# An antibody against the ribonuclease P protein

The surface covered by this antibody Fv runs across a helix, several strands and their connecting loops on the protein component of ribonuclease P from Bacillota. It combines exposed hydrophobic side chains with an open stretch of backbone and a scattering of basic residues.

Target sequence: MIVKKKFRLKKDQDFKQVIAANHVQKNRIFVVYSNANEMGYPRVGISVSKKVGSAVTRNRIRRQIRMMVDQIINLEESVDLLIIVRSEYLNGDFEKNSKKLYELIDVPRRIINE

Starting design: VH: QVQLVQSGAEVKKPGSSVKVSCKASGGSSDLGEISWVRQAPGQGLEWMGWIFDVIDVTNYAQKFQGRVIITADESSNTAYMELNSLKSEDTAVYYCAKYSYFDSRGVPGFATSIIQIWGQGTMVTVSS VL: DIVLTQTPLSLPVSLGDQASISCRSSQSLDQGGGDKYLHWYLQKPGQSPKLLIYKASNRASGVPDRFSGSGSGTDFTLKISRVEAEDLGVYFCSQRLNKASTTFGAGTKLELK

Modelled complex:
Amino acid sequence: MIVKKKFRLKKDQDFKQVIAANHVQKNRIFVVYSNANEMGYPRVGISVSKKVGSAVTRNRIRRQIRMMVDQIINLEESVDLLIIVRSEYLNGDFEKNSKKLYELIDVPRRIINE
Amino acid sequence: QVQLVQSGAEVKKPGSSVKVSCKASGGSSDLGEISWVRQAPGQGLEWMGWIFDVIDVTNYAQKFQGRVIITADESSNTAYMELNSLKSEDTAVYYCAKYSYFDSRGVPGFATSIIQIWGQGTMVTVSS
Amino acid sequence: DIVLTQTPLSLPVSLGDQASISCRSSQSLDQGGGDKYLHWYLQKPGQSPKLLIYKASNRASGVPDRFSGSGSGTDFTLKISRVEAEDLGVYFCSQRLNKASTTFGAGTKLELK
């Protein structure tokens, strides 16, 4: 679901806008920037630290993050999310990392929709 | 504790270029967001530009647009600033500065990024 | 760009004096949630700048409680209740309302006399 093109942030243009809104949450594994949009649906961008590994490894991690987001996100929410994956990601498994991502996405989503 | 160590002082002729390096070391932190700030002798602080390499975003102060190139190499934890077409008024100490996250809204986990860690500075002298 | 105007540019003091430094912004630095995106740095002679106060009123780690910051909107103030020799140097206000840019005030030199 979330892998469809309309649900992706466009690099450069949209990334600058999301970070400029200055709504950020972080933990040891992720940094999540968020901003309201007017689309009627979420858009998600994913960046993986080069310290995590090779391009192949980073692409695999991007796919894992999209799977996590697909389990978490409400498709009716008008929110842009930029998820930055830190090197600590390698020290956890899918379930641990998914829980840590949920903690960040759920909180910004509530605050943005207020 | 994270430290920023910059390359050594340089003496340059007008019209040439300079490239200053800034290596982050200590702790386990990623390079993150880096700004370059210069200070001419006896003058104030002048922001030159900023990079957030992991998301491939840069921005430059309008005064330096077209003359400054800021890059980063996350694998070596090093940022670079290149200033081209040097003039005597470019004589200054050049600092790299790293952002840290500070609590925001009084809720743990919410953050604001603010410059906290400064390199030692690199003197660049432009003289004929 | 957002312009920051500091006054005074030079502030002669005696040790033990109270000092007050003003920073005025060309536009409001207030944001949602009550955050104020105005920060203060101290640069001692021969040293790199050091973060002193962040978000208008929060002291950075290790900063003595004789330093205090206040203000909102466009007007901000840094106060030193009792100036000590180690407080001498140049004070800069700084803003990062838009994450893509940063500006600094011209500086206020705190010096003896």
């Amino acid at each position: 679901m979330i892998v469809k093109k309309k649900f992706r942030l466009k690099k450069d243009q949209d990334f600058k806008q999301v970070i400029a809104a200055n709504h950020v949450q972080k933990n040891r594994i992720f940094v999540v920037y968020s901003n309201a949009n007017e689309m009627g649906y979420p858009r998600v961008g994913i960046s993986v630290s080069k310290k995590v590994g090779s391009a192949v490894t980073r692409n695999r991690i991007r796919r894992q993050i999209r799977m996590m987001v697909d389990q978490i996100i409400n498709l009716e929410e008008s929110v842009d999310l930029l998820i930055i994956v830190r090197s600590e990601y390698l020290n956890g498994d899918f379930e641990k990392n998914s829980k840590k991502l949920y903690e960040l996405i759920d909180v910004p989503r509530r605050i943005i929709n207020e | 504790q994270v430290q920023l160590v910059q390359s050594g002082a340089e003496v340059k002729k007008p019209g040439s270029s300079v490239k200053v390096s800034c290596k982050a070391s200590g702790g386990s932190s990623d390079l993150g967001e880096i700004s370059w700030v210069r200070q001419a002798p006896g003058q104030g602080l002048e922001w030159m530009g900023w990079i957030f390499d992991v998301i491939d975003v840069t921005n430059y102060a309008q005064k330096f647009q077209g003359r400054v190139i800021i890059t980063a190499d996350e694998s070596s934890n090093t940022a670079y600033m290149e200033l081209n077409s040097l003039k005597s008024e470019d004589t200054a100490v050049y600092y790299c500065a790293k952002y840290s996250y500070f609590d925001s809204r009084g809720v743990p986990g919410f953050a604001t990024s603010i410059i906290q860690i400064w390199g030692q500075g690199t003197m660049v002298t432009v003289s004929s | 760009d957002i312009v920051l105007t500091q006054t005074p540019l030079s502030l002669p003091v005696s040790l033990g004096d109270q000092a007050s430094i003003s920073c005025r912004s060309s536009q409001s630095l207030d944001q949602g949630g009550g955050d104020k995106y105005l920060h203060w740095y101290l640069q001692k002679p021969g040293q790199s700048p050091k973060l002193l106060i962040y978000k208008a009123s929060n002291r950075a780690s290790g900063v003595p409680d004789r330093f205090s910051g206040s203000g909102s909107g466009t007007d901000f103030t840094l106060k030193i209740s009792r100036v000590e020799a180690e407080d001498l140097g140049v004070y800069f206000c700084s803003q990062r309302l838009n994450k893509a840019s940063t500006t600094f005030g011209a500086g206020t030199k705190l010096e003896l006399k």

All structures and changes in binding described here come from computation, not experiment. HC and LC mark the antibody's heavy and light chains, each numbered sequentially, and residues without either label belong to the target.

## The surface around Tyr33 and its rim

Versus the starting design, the HC phenylalanine 52 to leucine variant is probably a far weaker binder. The original ring, in CDR-H2, rests against Tyr33 and Ile84, whereas the variant cannot be placed reliably on the target. Leucine is also hydrophobic, but it probably lacks the broad, flat face that this spot favors.

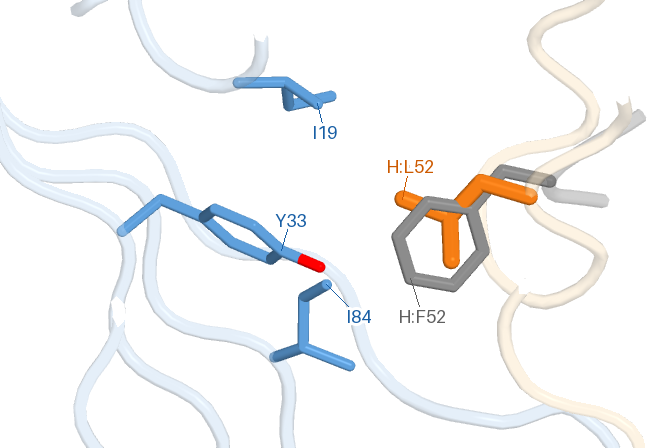
HC phenylalanine 52 to leucine near Ile19, Tyr33 and Ile84, with the old side chain gray, the new one orange and target residues blue. Dashes in these pictures mark polar contacts in a single prediction; the text counts only contacts that most of the models share.

LC lysine 99 to arginine is worth a look, because it is predicted to impair binding severely. This CDR-L3 lysine lies against Ile19 and Tyr33 and hydrogen-bonds to Asn22. Arginine keeps the charge but yields no dependable model of the complex, suggesting that the slender shape of lysine matters.

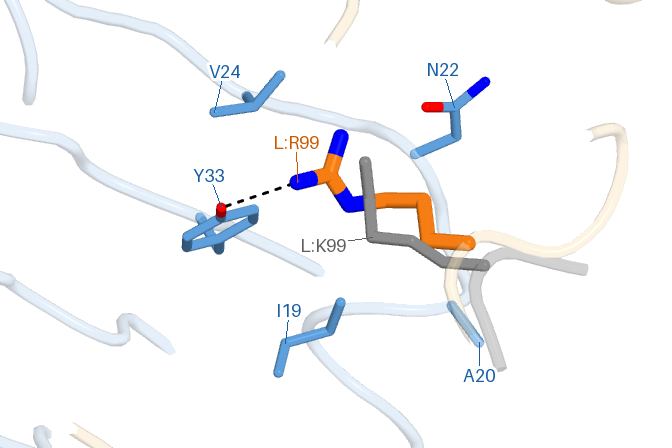
LC lysine 99 to arginine, with Ile19, Ala20, Asn22, Val24 and Tyr33.

Incorporating HC leucine 31 to tyrosine is expected to reduce affinity sharply. The leucine, in CDR-H1, only grazes Lys51, and with tyrosine the binding position becomes uncertain. Losing so faint a contact does not explain the result, although a large ring might disturb the loop.

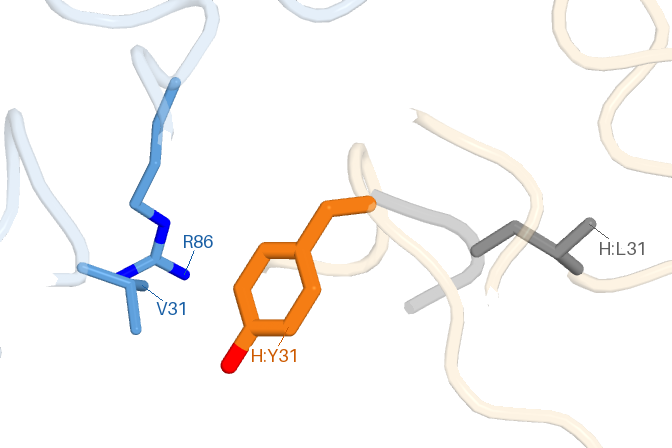
HC leucine 31 to tyrosine, overlaid on the earlier design's pose, near Val31 and Arg86.

## The strand from Val24 to Lys26 and its surroundings

A variant combining HC valine 54 to histidine, tyrosine 101 to phenylalanine and arginine 105 to methionine is predicted to bind about as well as the starting design. HC His54 keeps the valine's contact with Ile84 and adds a backbone hydrogen bond to Ser47. In CDR-H3, HC Phe101 gives up the tyrosine's hydrogen bond to Tyr33 but still covers Lys26 and Val31, and reaches Val24. Neither residue at HC position 105 steadily touches the target. Gains and losses may cancel, and the substitutions are not kept.

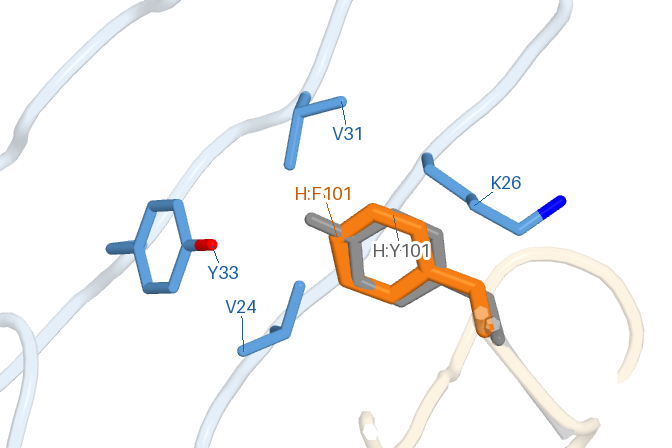
HC tyrosine 101 to phenylalanine, with Val24, Lys26, Val31 and Tyr33.

Following HC aspartate 53 to serine, glycine 109 to alanine and alanine 111 to proline, the antibody is predicted to bind much more weakly. Originally HC Asp53 just brushes Lys50, while HC Gly109 and HC Ala111 pair backbone to backbone with Lys26 and Val24. No reliable arrangement emerges for the variant. Proline lacks an amide hydrogen and alanine is less flexible than glycine, so either could upset this pairing, though their effects cannot be separated.

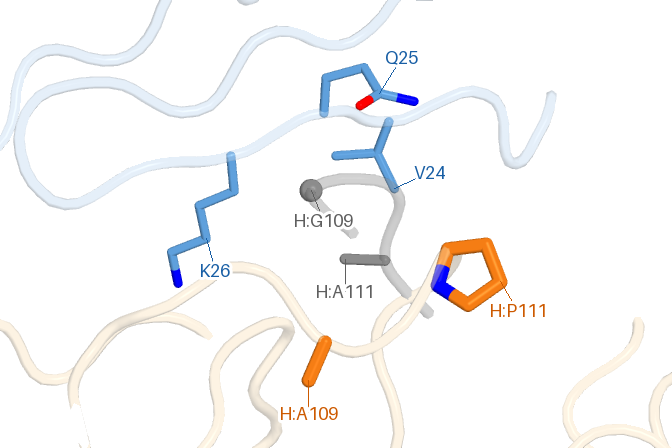
HC alanine 111 to proline and glycine 109 to alanine, beside Val24, Gln25 and Lys26.

As a result of HC valine 54 to serine, HC phenylalanine 110 to lysine and LC lysine 99 to methionine, much of the predicted affinity is lost. The variant has no trustworthy pose, but each original residue has a role: HC Val54 touches Ile84, HC Phe110 lies on Gln25 and Ile111, and LC Lys99 bonds to Asn22. Less hydrophobic cover and the missing amino group could both contribute.

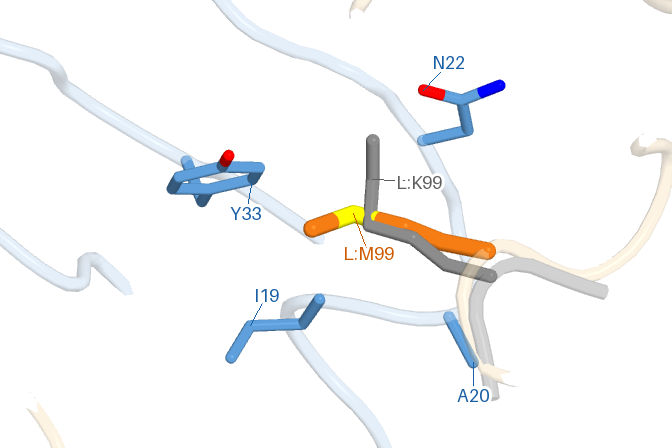
LC lysine 99 to methionine, with Ile19, Ala20, Asn22 and Tyr33.

Versus the starting design, the variant with HC valine 54 to glutamine, phenylalanine 110 to lysine and alanine 111 to isoleucine is probably a much weaker binder. It too lacks a credible pose, leaving the contacts with Ile84 and the Val24 strand in doubt. Lysine at HC position 110, shared with the previous variant, trades a ring for a positive charge against an already basic protein. It is a plausible cause, but is never tested alone.

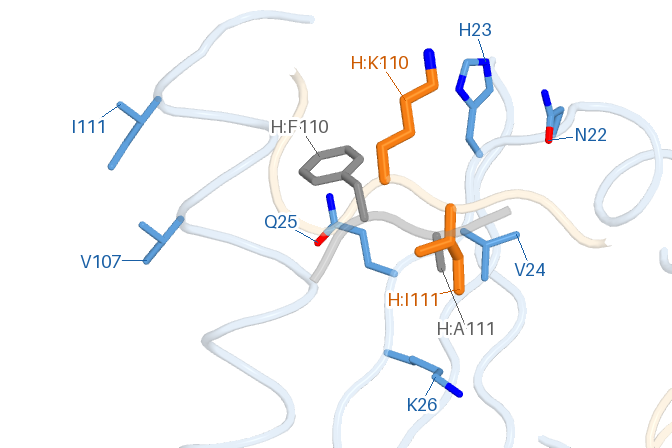
HC alanine 111 to isoleucine and phenylalanine 110 to lysine, near Asn22 through Lys26, Val107 and Ile111.

HC arginine 105 to proline is of interest because it leaves predicted binding essentially unmoved. Neither side chain makes a lasting contact, which may explain the tolerance. Nearby, HC Phe110 gains contact with His23 while HC Gly109 loses its bond to Lys26. The starting design remains the best so far.

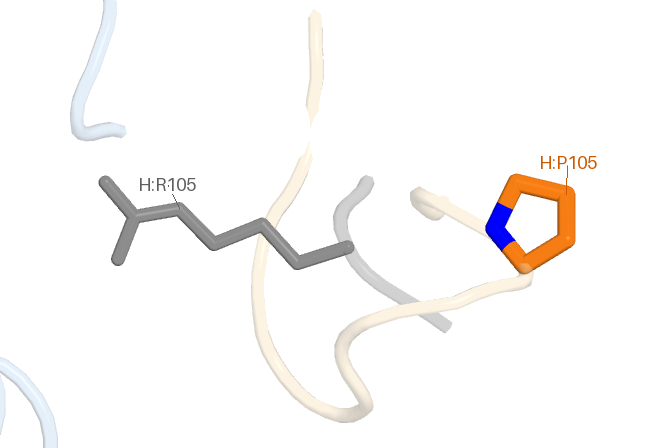
HC arginine 105 to proline, with the old binder overlaid on the new pose and no target residue close enough to draw.

## The Lys16 helix and the loop at His23

Incorporating LC alanine 100 to methionine is expected to boost affinity. The alanine, in CDR-L3, has no steady contact, whereas methionine reaches Lys16, probably using its long, flexible side chain to cover the lysine's hydrocarbon stem. Elsewhere, HC Glu74 gains a hydrogen bond to the Lys50 backbone and HC Trp50 loses contact with Ile19. This variant becomes the best design so far.

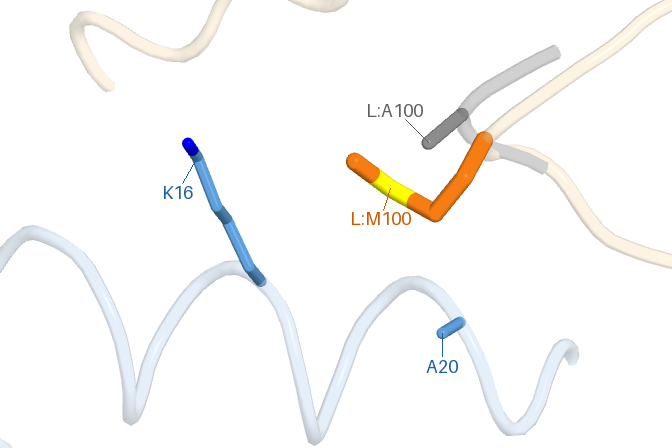
LC alanine 100 to methionine, with Lys16 and Ala20.

Versus that design, a variant adding HC leucine 31 to aspartate, HC phenylalanine 110 to tryptophan and LC glycine 33 to aspartate is predicted to bind far better. The phenylalanine touches Gln25, Val107 and Ile111, while the larger tryptophan spreads over His23, Val24, Gln25, Pro108 and Ile111. Like the residues they replace, the aspartates make no steady contact in this model, but their charge may suit the basic target. HC Trp50 and LC Met100 also settle against Ile19. The credit cannot be divided, and all three substitutions are carried forward.

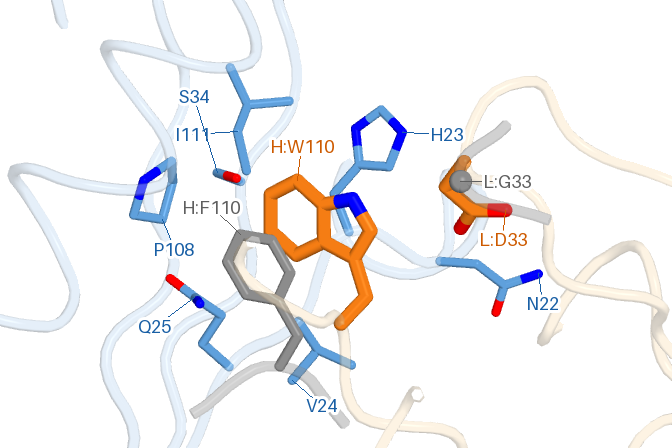
HC phenylalanine 110 to tryptophan and LC glycine 33 to aspartate, near Asn22 through Gln25, Ser34, Pro108 and Ile111.

## Around Lys26 and Lys51

Following HC tyrosine 101 to arginine, LC tyrosine 37 to phenylalanine and LC arginine 96 to serine, the antibody is predicted to bind much more weakly than the best design so far. HC Arg101 loses the tyrosine's contacts with Val31 and Tyr33 and brings a positive charge close to Lys26, where repulsion is likely. LC Phe37 only skims Ala21 and Asn22, whereas the tyrosine rested on Asn22, and LC position 96 remains marginal. New hydrogen bonds elsewhere apparently do not compensate.

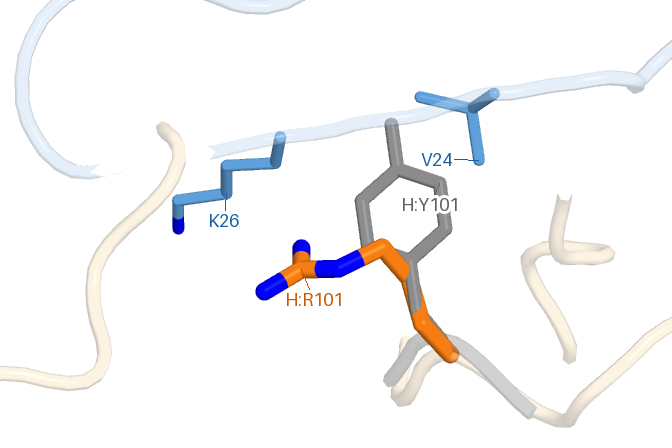
HC tyrosine 101 to arginine, with the old binder overlaid on the new pose, beside Val24 and Lys26.

As a result of HC serine 29 to phenylalanine, predicted affinity is lost. The serine, in CDR-H1, hydrogen-bonds through its backbone to Lys51, but phenylalanine finds no stable partner. Since that bond uses the backbone, the ring presumably acts by shifting the loop. LC Tyr37 and LC Leu97 also let go of Asn22.

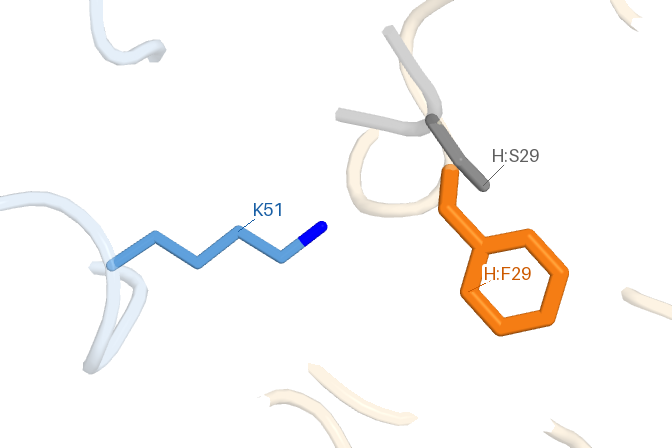
HC serine 29 to phenylalanine, beside Lys51.

## The hydrophobic patch and the adjoining backbone

Versus the best design so far, the variant with HC tryptophan 50 to tyrosine, HC isoleucine 55 to glutamine and LC asparagine 98 to phenylalanine is probably a far weaker binder. HC Ile55 normally nestles among Phe15, Ile19, Leu82 and Ile84, HC Trp50 covers Ile19, and LC Asn98 lightly touches Ala20 and Asn22. The variant's placement is unresolved. A polar amide in this hydrophobic patch is a likely liability, though the other substitutions may contribute.

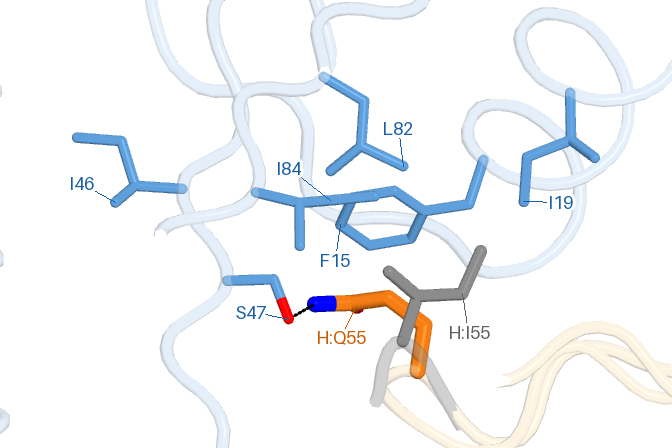
HC isoleucine 55 to glutamine, with Phe15, Ile19, Ile46, Ser47, Leu82 and Ile84.

The combination of HC arginine 105 to proline, HC alanine 111 to tyrosine and LC aspartate 30 to glutamate merits a look, because it is predicted to improve on the best design so far. HC Tyr111 preserves the alanine's backbone bond to Val24 and adds packing against Lys26. The other two positions have no steady contacts before or after. HC Thr112 and HC Ser113 gain hydrogen bonds to Asn22, while those from LC Leu97 to Asn22 and HC Tyr101 to Tyr33 disappear. Proline alone was neutral earlier, making tyrosine a plausible but unproven source of the gain. All three are kept.

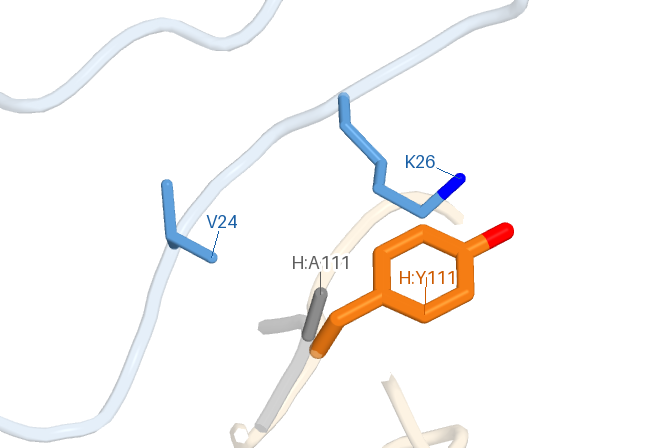
HC alanine 111 to tyrosine, beside Val24 and Lys26.

## The interface as a whole

This last variant is the best overall, predicted to bind far better than the starting design. It carries HC Asp31, Pro105, Trp110 and Tyr111, with LC Glu30, Asp33 and Met100. In its final, confidently modelled complex, HC Asp31 forms a salt bridge with Arg86, and LC Asp33 hydrogen-bonds to His23.

Final design: VH: QVQLVQSGAEVKKPGSSVKVSCKASGGSSDDGEISWVRQAPGQGLEWMGWIFDVIDVTNYAQKFQGRVIITADESSNTAYMELNSLKSEDTAVYYCAKYSYFDSPGVPGWYTSIIQIWGQGTMVTVSS VL: DIVLTQTPLSLPVSLGDQASISCRSSQSLEQGDGDKYLHWYLQKPGQSPKLLIYKASNRASGVPDRFSGSGSGTDFTLKISRVEAEDLGVYFCSQRLNKMSTTFGAGTKLELK

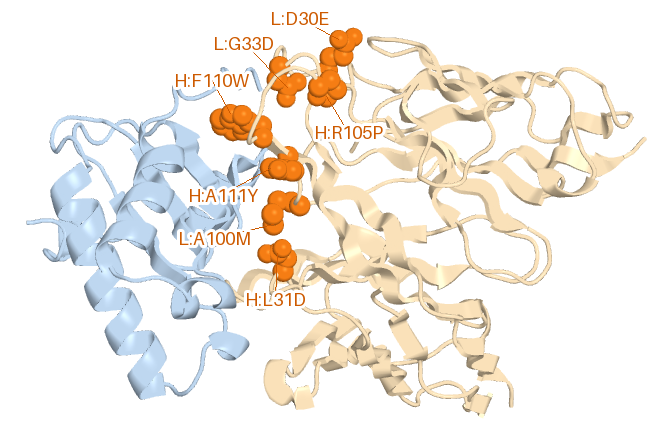
The final complex, with the target pale blue, the antibody pale orange and side chains that differ from the start as orange spheres.

The predictions favor hydrophobic cover over Phe15, Ile19, Tyr33, Leu82 and Ile84, supplied by HC Trp50, Phe52 and Ile55. LC Lys99 joins this packing while bonding to the neighboring loop, and LC Met100 reaches Lys16. Along Val24 to Lys26, they favor backbone pairing from CDR-H3, with aromatic side chains at HC positions 101, 110 and 111. The rim appears to suit hydrogen bonds to Asn22 and acidic residues near Arg86 and His23.

The same predictions argue against leucine at HC position 52, arginine at LC position 99 and large rings at HC positions 29 and 31. Less certainly, since these changes come only in combinations, they disfavor glutamine at HC position 55, positive charge at HC positions 101 and 110, and proline where the backbone pairs with the target.